Antibody mutations against an actinomycete response regulator

The target was a response regulator of citrate/malate metabolism from Actinomycetes, possibly a single domain of it. Its site spanned two helices, the loop between them and a strand near the C-terminus. The binder was an antibody Fv.

Target sequence: MQTAELVRDALHSADDDLSATECAASTGLSRVSARRYLEHFAESGTAEVRLKYGTAGRPERRYHWIGT

Starting Fv: VH: QVQLVQSGAEVKKPGASVKVSCKASGYTSTYYEDSWVRQAPGQGIEWMGWISYNSARTNYAQKVQGRVTMTTDRSTSTAYMDLRSLRSDDTAVYYCARRLLRRSRSGGGGNFMQVWGQGTTVTVSS VL: DVVMTQSPLSLPVTLGQPASISCRSSQSLPKLLVLPSLNWFQQRPGQSPRRLIYKADKRVSGVPDRFSGSGSGTDFTLKISRVEAEDVGFYYCMQQFKMRYTFGGGTKVEIK

This is the structural model for those sequences.
């Protein structure tokens, strides 16, 4: 569970939210791996997903810590 | 808005314990994390730990690990910090500070320690 | 644990002049840098602390624009462009890392 702890710590440390790319950079994980844990936390109710809309492409998923 | 009101000043002897309360008034979030910090006379701010409202999960600073217990009472929206085996160097003003987690996205101000209690003076003297 | 070192410890300033407060973290460094959870707090005499800056450089709503934060990596700065009498007090940086909070030792700002 060390990898899950790294992602949890990064999510808790974010004052607002973070993307999977930002989480990966913070933890040293691949973006795919970071996203997998972030989605797990979102599904379990530890995090909330907020969509950020840009000018192109799909909206960015940003993960916000809401506790357990 | 939300105010945190702490219990009154305490005078204790070494070896005793103290339990400080922190009650939210006004609107309360159902998701928050409460930190307890203290400030000895003439000193800076020292973080003691936090408790998650929903899970009662805690994380304590090493200096107070083993002597502190943080709890919540959901029915009264009150957080508690119990510090045992008091020493004279535990003399300080104790503050609760609340991180509002859910539905706090308006305003763009972040959420770490957004709301502070007024402080509770604890004096430990023989 | 992360150690946050502030300088100066005491900062006497003439009214209307700028003030600059430094905060340095002991942790190295790229993993903390991506999302700096660096905050600045003000504590006026006899009052509870209040938050001024979050994410190193974002002002909390209602904080005057004479307060600005900057920095990345291990080095962060709080600036007051023109010190006013109401700015007297203590200033603390705070960082969150590994689900723990760490405050700097504080900087006393006073009018000389």
């Amino acid at each position: 569970m060390q990898t899950a702890e790294l992602v949890r710590d990064a999510l808790h440390s974010a004052d607002d939210d973070l993307s999977a790319t930002e989480c990966a950079a913070s933890t040293g994980l691949s973006r795919v791996s970071a996203r997998r844990y972030l989605e797990h936390f979102a599904e379990s109710g530890t995090a909330e997903v907020r969509l950020k809309y840009g000018t192109a492409g799909r909206p960015e998923r940003r993960y916000h810590w809401i506790g357990t | 808005q939300v105010q945190l009101v702490q219990s009154g000043a305490e005078v204790k002897k070494p070896g005793a314990s103290v339990k400080v309360s922190c009650k939210a008034s006004g609107y309360t979030s159902t998701y928050y994390e409460d930190s307890w910090v203290r400030q000895a006379p003439g000193q800076g701010i020292e973080w003691m730990g936090w408790i998650s409202y929903n899970s009662a999960r805690t994380n304590y600073a090493q200096k107070v690990q083993g002597r502190v217990t943080m709890t919540t009472d959901r029915s009264t929206s009150t957080a508690y910090m119990d510090l045992r085996s008091l020493r004279s160097d535990d003399t300080a003003v104790y503050y609760c500070a609340r991180r509002l987690l859910r539905r706090s996205r308006s305003g763009g101000g972040g959420n770490f320690m957004q709301v502070w209690g007024q402080g509770t003076t604890v004096t430990v003297s023989s | 644990d992360v150690v946050m070192t502030q300088s100066p410890l005491s900062l006497p300033v003439t009214l209307g002049q700028p003030a600059s407060i430094s905060c340095r973290s002991s942790q190295s460094l790229p993993k903390l840098l991506v999302l700096p959870s660096l905050n600045w707090f003000q504590q006026r005499p006899g009052q509870s602390p209040r938050r001024l800056i979050y994410k190193a450089d974002k002002r909390v709503s209602g904080v005057p624009d004479r307060f600005s934060g900057s920095g990345s990596g291990t080095d962060f700065t709080l600036k007051i462009s023109r010190v006013e009498a109401e700015d007297v007090g203590f200033y603390y940086c705070m960082q969150q890392f590994k689900m723990r909070y760490t405050f700097g030792g504080g900087t006393k700002v006073e009018i000389k």

All structures and mutation effects below were inferred by computation rather than measured. H: and L: mark the heavy and light chains, each numbered sequentially, and unprefixed residues belong to the target. Each candidate was built on the baseline, the best design up to that point, and compared with it.

The first candidate carried H:E33G and L:Y101K. Its predicted grip on the target loosened. H:Glu33 had hydrogen-bonded to His12, which L:Tyr101 grazed. Glycine could not supply that bond, but the candidate had no reliable pose, and the two effects could not be separated.

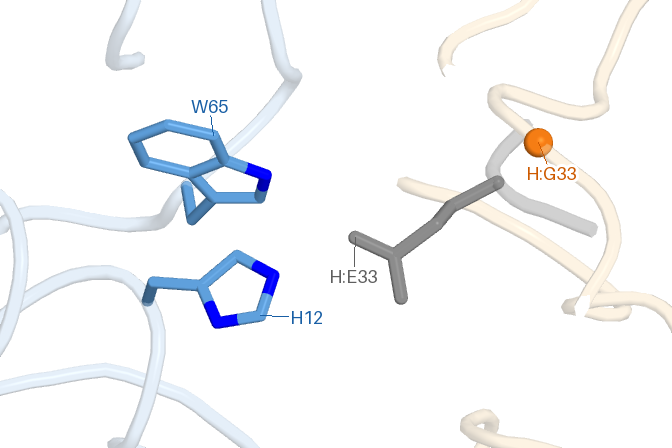
H:E33G near His12 and Trp65, overlaid on the earlier pose, with the old side chain gray, the new one orange and target residues blue. Each close-up shows one of several predicted models, with close polar atoms joined by dashes; the text follows the consensus of the predictions, so the two can differ.

H:G110D lowered predicted binding. H:Gly110, in CDR-H3, had lain just against Asp15, and the variant found no dependable placement. The loop may have needed glycine's small size or flexibility, and a carboxylate beside Asp15 could have added repulsion.

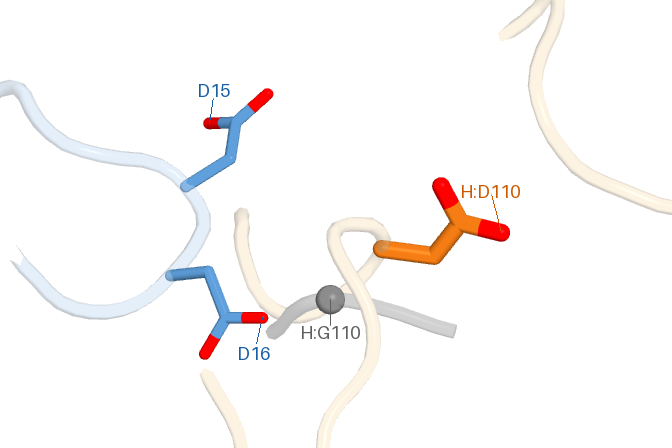
H:G110D beside Asp15 and Asp16.

With H:G110E and L:M99P, the binder was expected to bind less avidly than the baseline. Its pose was uncertain. The pair again put an acid near Asp15, and removed a methionine that had rested against Arg8, Asp9, His12 and Trp65. Either could have been responsible.

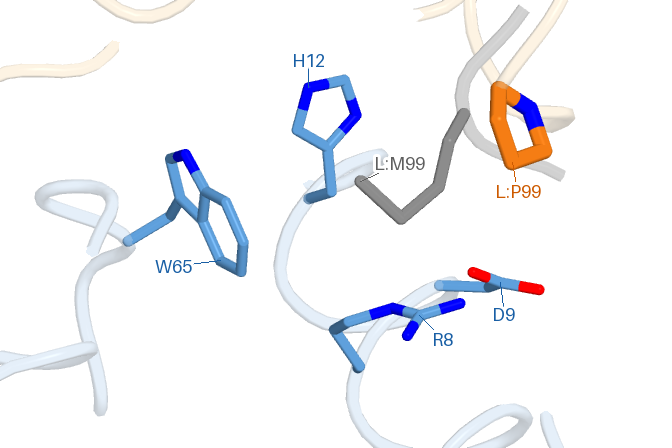
L:M99P with Arg8, Asp9, His12 and Trp65, overlaid on the earlier pose.

The H:R99E and H:G110Y variant was predicted to bind worse. H:Arg99 had hydrogen-bonded to His12 and to the backbones of His12 and Ala14, and glutamate could not donate such bonds. No clear pose emerged, and the bulky replacement for H:Gly110 may have shared the blame.

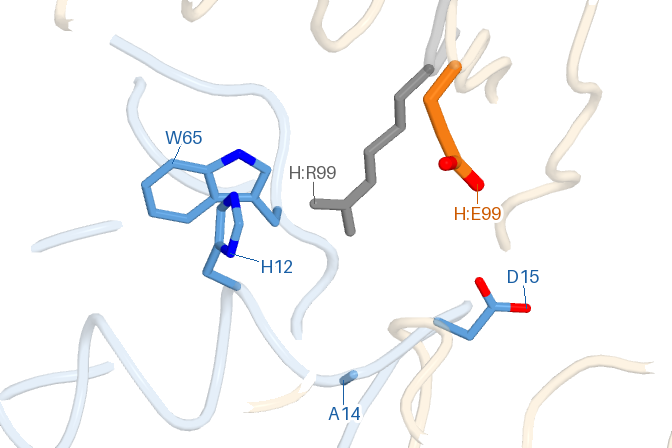
H:R99E with His12, Ala14, Asp15 and Trp65, overlaid on the earlier pose.

L:Q96K against the baseline gave the predicted advantage to the variant, which became the new baseline. In CDR-L3, glutamine had hydrogen-bonded to His12. Lysine instead bonded to the Ser13 backbone and formed a salt bridge with Asp15, while L:Tyr101 picked up a hydrogen bond to His12. A positive charge plausibly suited this acidic loop, although H:Phe112 lost contact with Ser13 and Asp15.

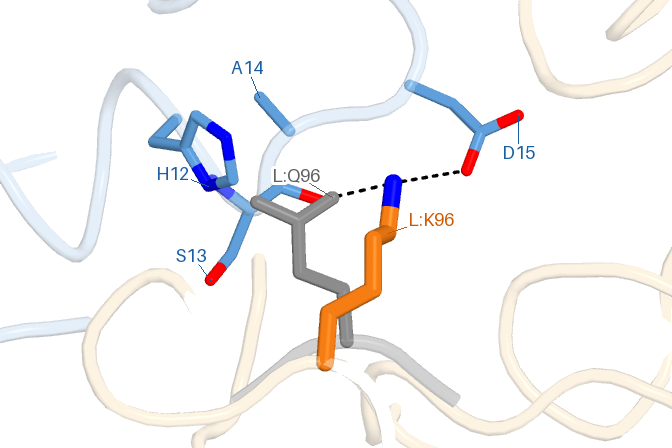
L:Q96K among His12, Ser13, Ala14 and Asp15.

The binder was next altered by L:P36L. Its modelled grip tightened, and the mutation was kept. The CDR-L1 proline had made no lasting contact, whereas leucine lay against Ala10 and Ser13, and L:Leu33 also reached Ala10. The gain probably came from covering these small helix residues with nonpolar side chains.

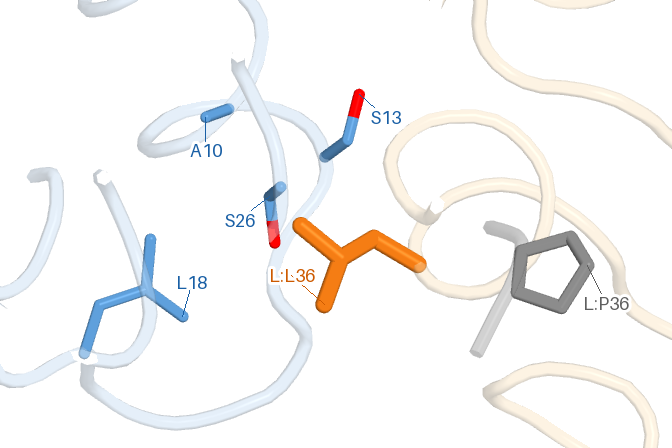
L:P36L with Ala10, Ser13, Leu18 and Ser26, the old binder overlaid on the new pose.

Together, L:L32R and L:K58N reduced predicted binding. Arginine kept the leucine's contact with Ala25, bonded to its backbone and reached Ser26, while L:58 had no stable contact in either form. Meanwhile CDR-H3 lost hydrogen bonds to His12 and His64 and a salt bridge to Glu48. Those losses may have outweighed the local gain, but could not be assigned to either mutation.

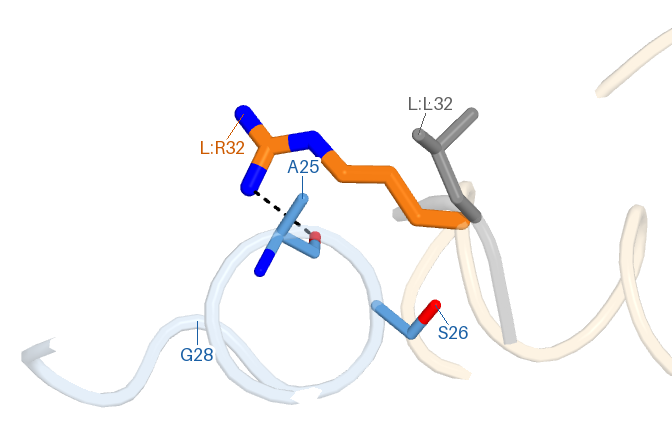
L:L32R near Ala25, Ser26 and Gly28.

The binder with L:M99F was predicted to bind less avidly than the baseline. Phenylalanine touched Arg8, His12 and Trp65 just as methionine had, so the local contacts did not explain the drop. H:Asn54 lost its bond to the Ile66 backbone, perhaps because the rigid ring shifted the fit.

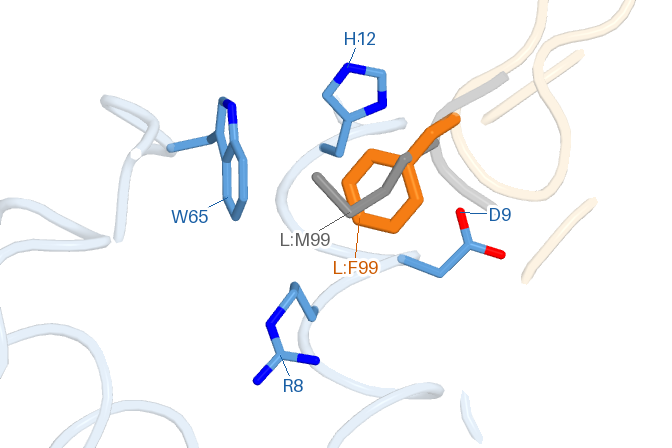
L:M99F among Arg8, Asp9, His12 and Trp65.

The H:N111G variant was expected to bind about equally, and the baseline stayed. By this stage the asparagine only brushed Asp15, so glycine had little to give up. A bond from H:Arg57 to the Thr68 backbone also disappeared without evident cost.

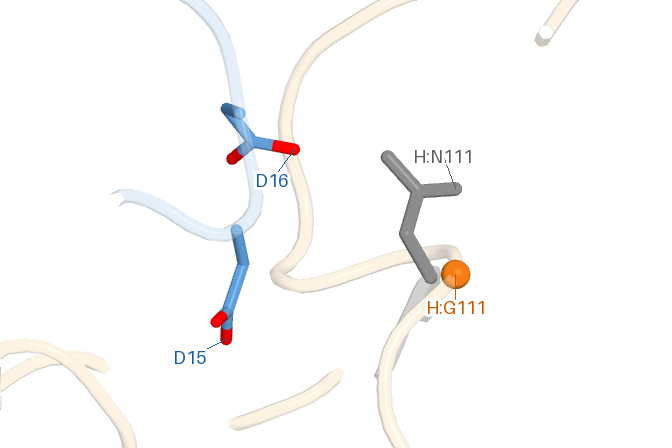
H:N111G near Asp15 and Asp16.

For L:L33D, the computed advantage went to the baseline by a wide margin. Leucine had covered Ala10 and made a backbone-to-backbone hydrogen bond with Ser26. Aspartate held neither contact, and L:Leu36 also came off Ala10. A charge apparently disrupted this small nonpolar cluster.

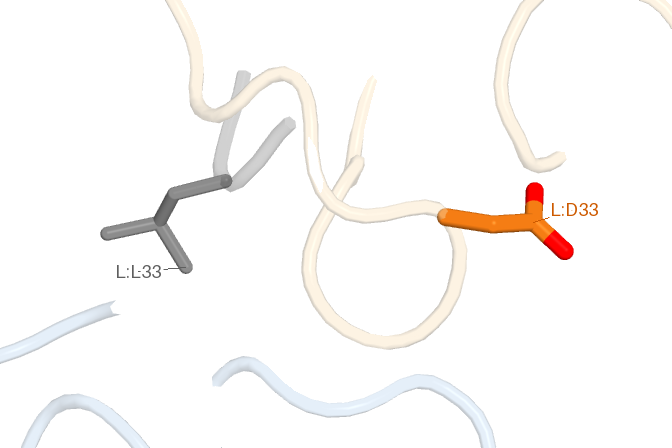
L:L33D, with the old binder overlaid on the new pose and no target residue close enough to draw.

Another candidate combined H:G107D with the reversion L:K96Q. Its predicted grip loosened greatly. The reversion removed the lysine that had engaged Ser13 and Asp15, while H:Gly107 had held no regular contact. No trustworthy pose remained. The earlier gain from lysine implicated the reversion, though the added acid may also have hurt.

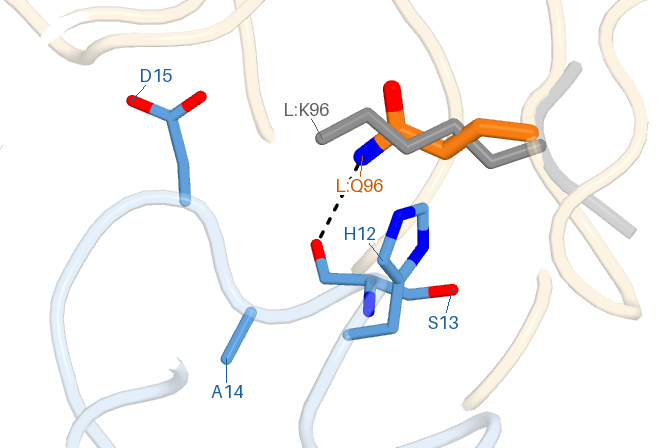
L:K96Q among His12, Ser13, Ala14 and Asp15.

H:L101E weakened modelled binding. The CDR-H3 leucine had leaned on Ile66 and hydrogen-bonded to His64 through its own backbone. Glutamate kept neither contact, H:Tyr31 left Ile66, and H:Arg102 lost its salt bridge with Glu48. A nonpolar side chain seemed to hold the loop against this strand.

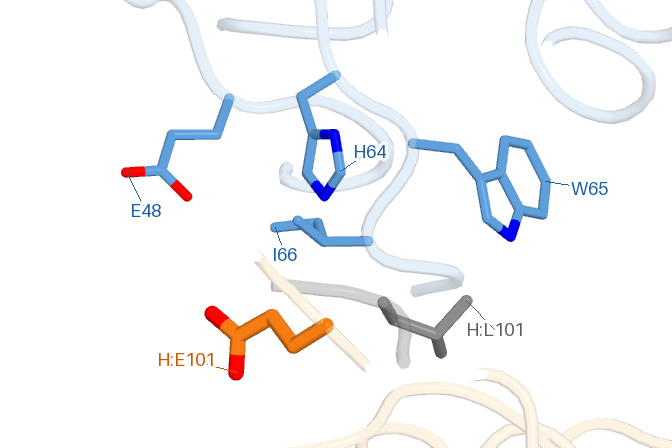
H:L101E with Glu48, His64, Trp65 and Ile66.

With H:R57N, the binder was expected to bind about as avidly as the baseline, which was retained. The CDR-H2 arginine had rested on Thr68 and bonded to its backbone, whereas asparagine scarcely reached it. This contact with the target's last residue therefore appeared dispensable.

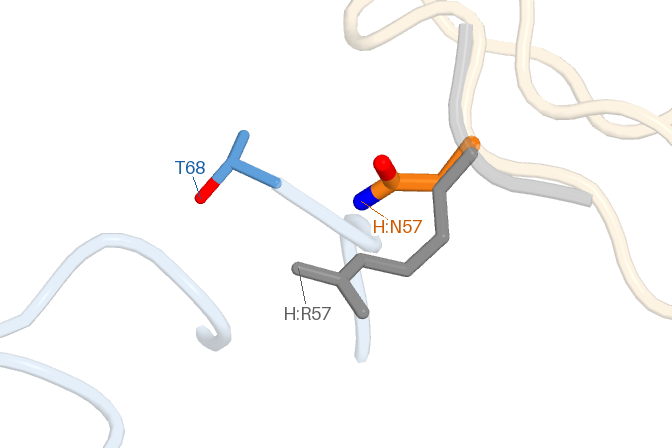
H:R57N beside Thr68.

The H:S52N and L:L32R variant was predicted to bind better, and both mutations were carried forward. Serine had only skimmed Gly67, but the longer asparagine bonded to the Ile66 backbone as H:Asn54 let go of it. L:Arg32 extended the leucine's Ala25 contact to Ser26. Since L:L32R had also appeared in a losing pair and neither mutation was tested alone, the credit remained unassigned.

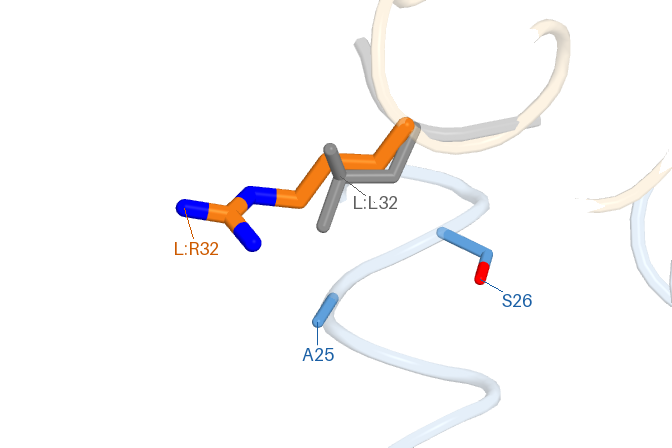
L:L32R against Ala25 and Ser26.

Comparing H:E33D with the baseline left a large predicted advantage to the baseline. Glutamate had hydrogen-bonded to His12, while aspartate, one methylene shorter, merely grazed Trp65. The H:Tyr31 contact with Ile66 and the L:Lys96 salt bridge also vanished. Charge alone was evidently insufficient without the reach to His12.

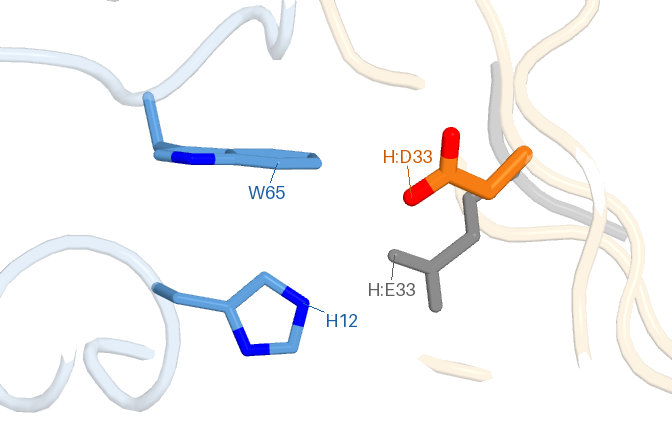
H:E33D near His12 and Trp65.

The binder was then altered by H:R57Y. Its computed grip loosened sharply. Tyrosine lost the arginine's contacts with Thr68, and L:Lys98 came away from Met1. Asparagine had given up most of the Thr68 contact harmlessly, so the bulky ring was the likelier problem, though the contacts did not show how.

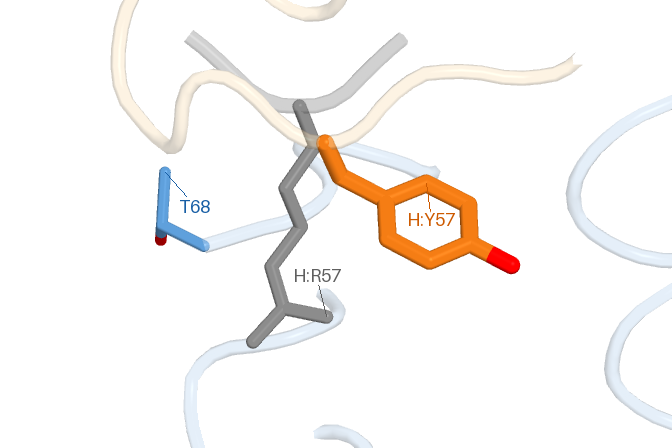
H:R57Y near Thr68.

L:P30Y raised predicted binding and entered the baseline. The CDR-L1 proline had made only glancing contact with Ser26 and Thr27. Tyrosine lay against Met1 and Leu6 and hydrogen-bonded to the Met1 backbone, a plausible fit for a nonpolar ring with a polar tip. H:Arg103 also gained salt bridges to Asp16 and Asp17, while L:Lys96 lost its bridge to Asp15.

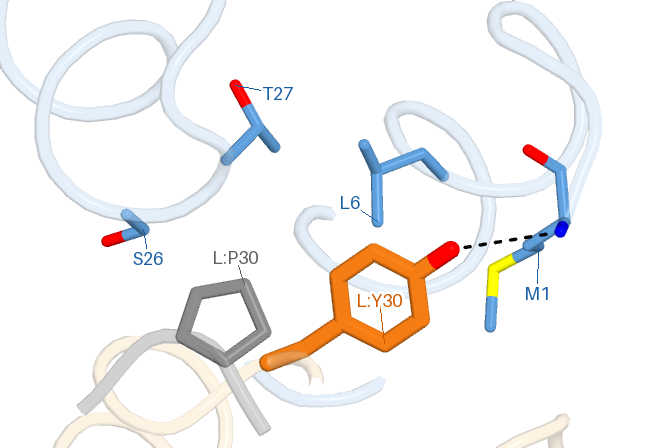
L:P30Y with Met1, Leu6, Ser26 and Thr27.

With H:A56G and L:K98Q, the binder was predicted to bind far less avidly than the baseline. H:56 had no persistent contact in either form, and glutamine preserved the lysine's contact with Met1 and its backbone bond to Asp9. Only a backbone bond from H:Gly107 to Asp16 was lost, which left so large a drop mostly unexplained.

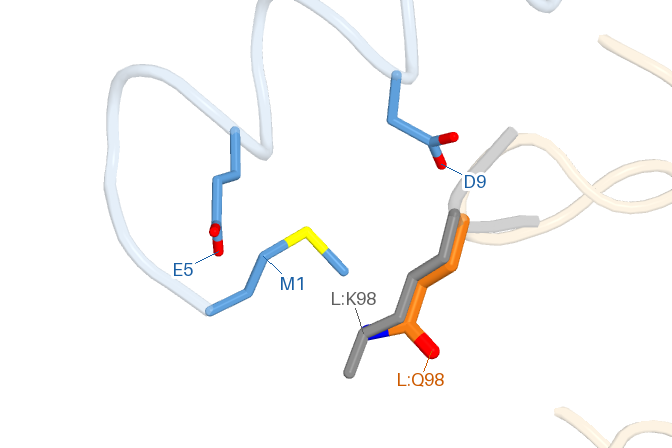
L:K98Q near Met1, Glu5 and Asp9.

The best design overall carried H:S52N, L:P30Y, L:L32R, L:P36L and L:Q96K. It was predicted to bind far better than the starting Fv, with a confidently modelled interface.

Final Fv: VH: QVQLVQSGAEVKKPGASVKVSCKASGYTSTYYEDSWVRQAPGQGIEWMGWINYNSARTNYAQKVQGRVTMTTDRSTSTAYMDLRSLRSDDTAVYYCARRLLRRSRSGGGGNFMQVWGQGTTVTVSS VL: DVVMTQSPLSLPVTLGQPASISCRSSQSLYKRLVLLSLNWFQQRPGQSPRRLIYKADKRVSGVPDRFSGSGSGTDFTLKISRVEAEDVGFYYCMQKFKMRYTFGGGTKVEIK

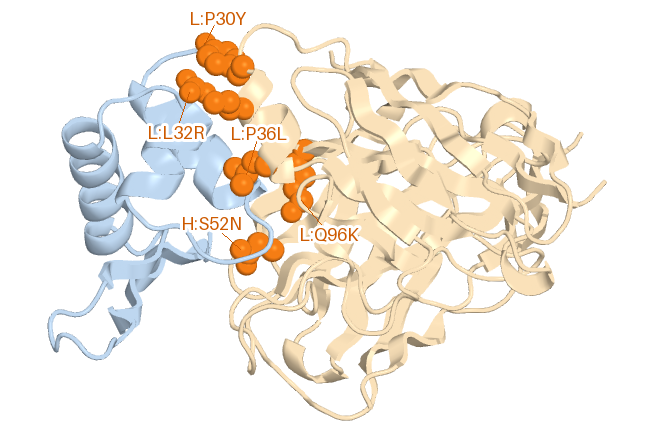
The final complex, with the target pale blue, the binder pale orange and side chains that differ from the start as orange spheres.

The predictions favored an interface centered on His12, with hydrogen bonds from a full-length glutamate at H:33, arginine at H:99 and tyrosine at L:101, and a flexible methionine alongside at L:99. The acidic loop from Asp15 to Asp17 suited positive partners, namely L:Arg51 and H:Arg103, with L:Lys96 nearby on Ser13. On the helical side, the models favored leucines at L:33 and L:36 over Ala10, and tyrosine at L:30 against Met1 and Leu6. At the strand, they favored leucine at H:101 on Ile66, beside the H:Arg102 bridge to Glu48. H:Asn52 and L:Arg32 were supported only as a pair.

The predictions argued against acids at L:33 and H:101, a shorter side chain at H:33, aromatic rings at L:99 and H:57, and replacing H:Gly110, although only aspartate was tested there alone. Glycine at H:111 and asparagine at H:57 were tolerated but brought no predicted gain.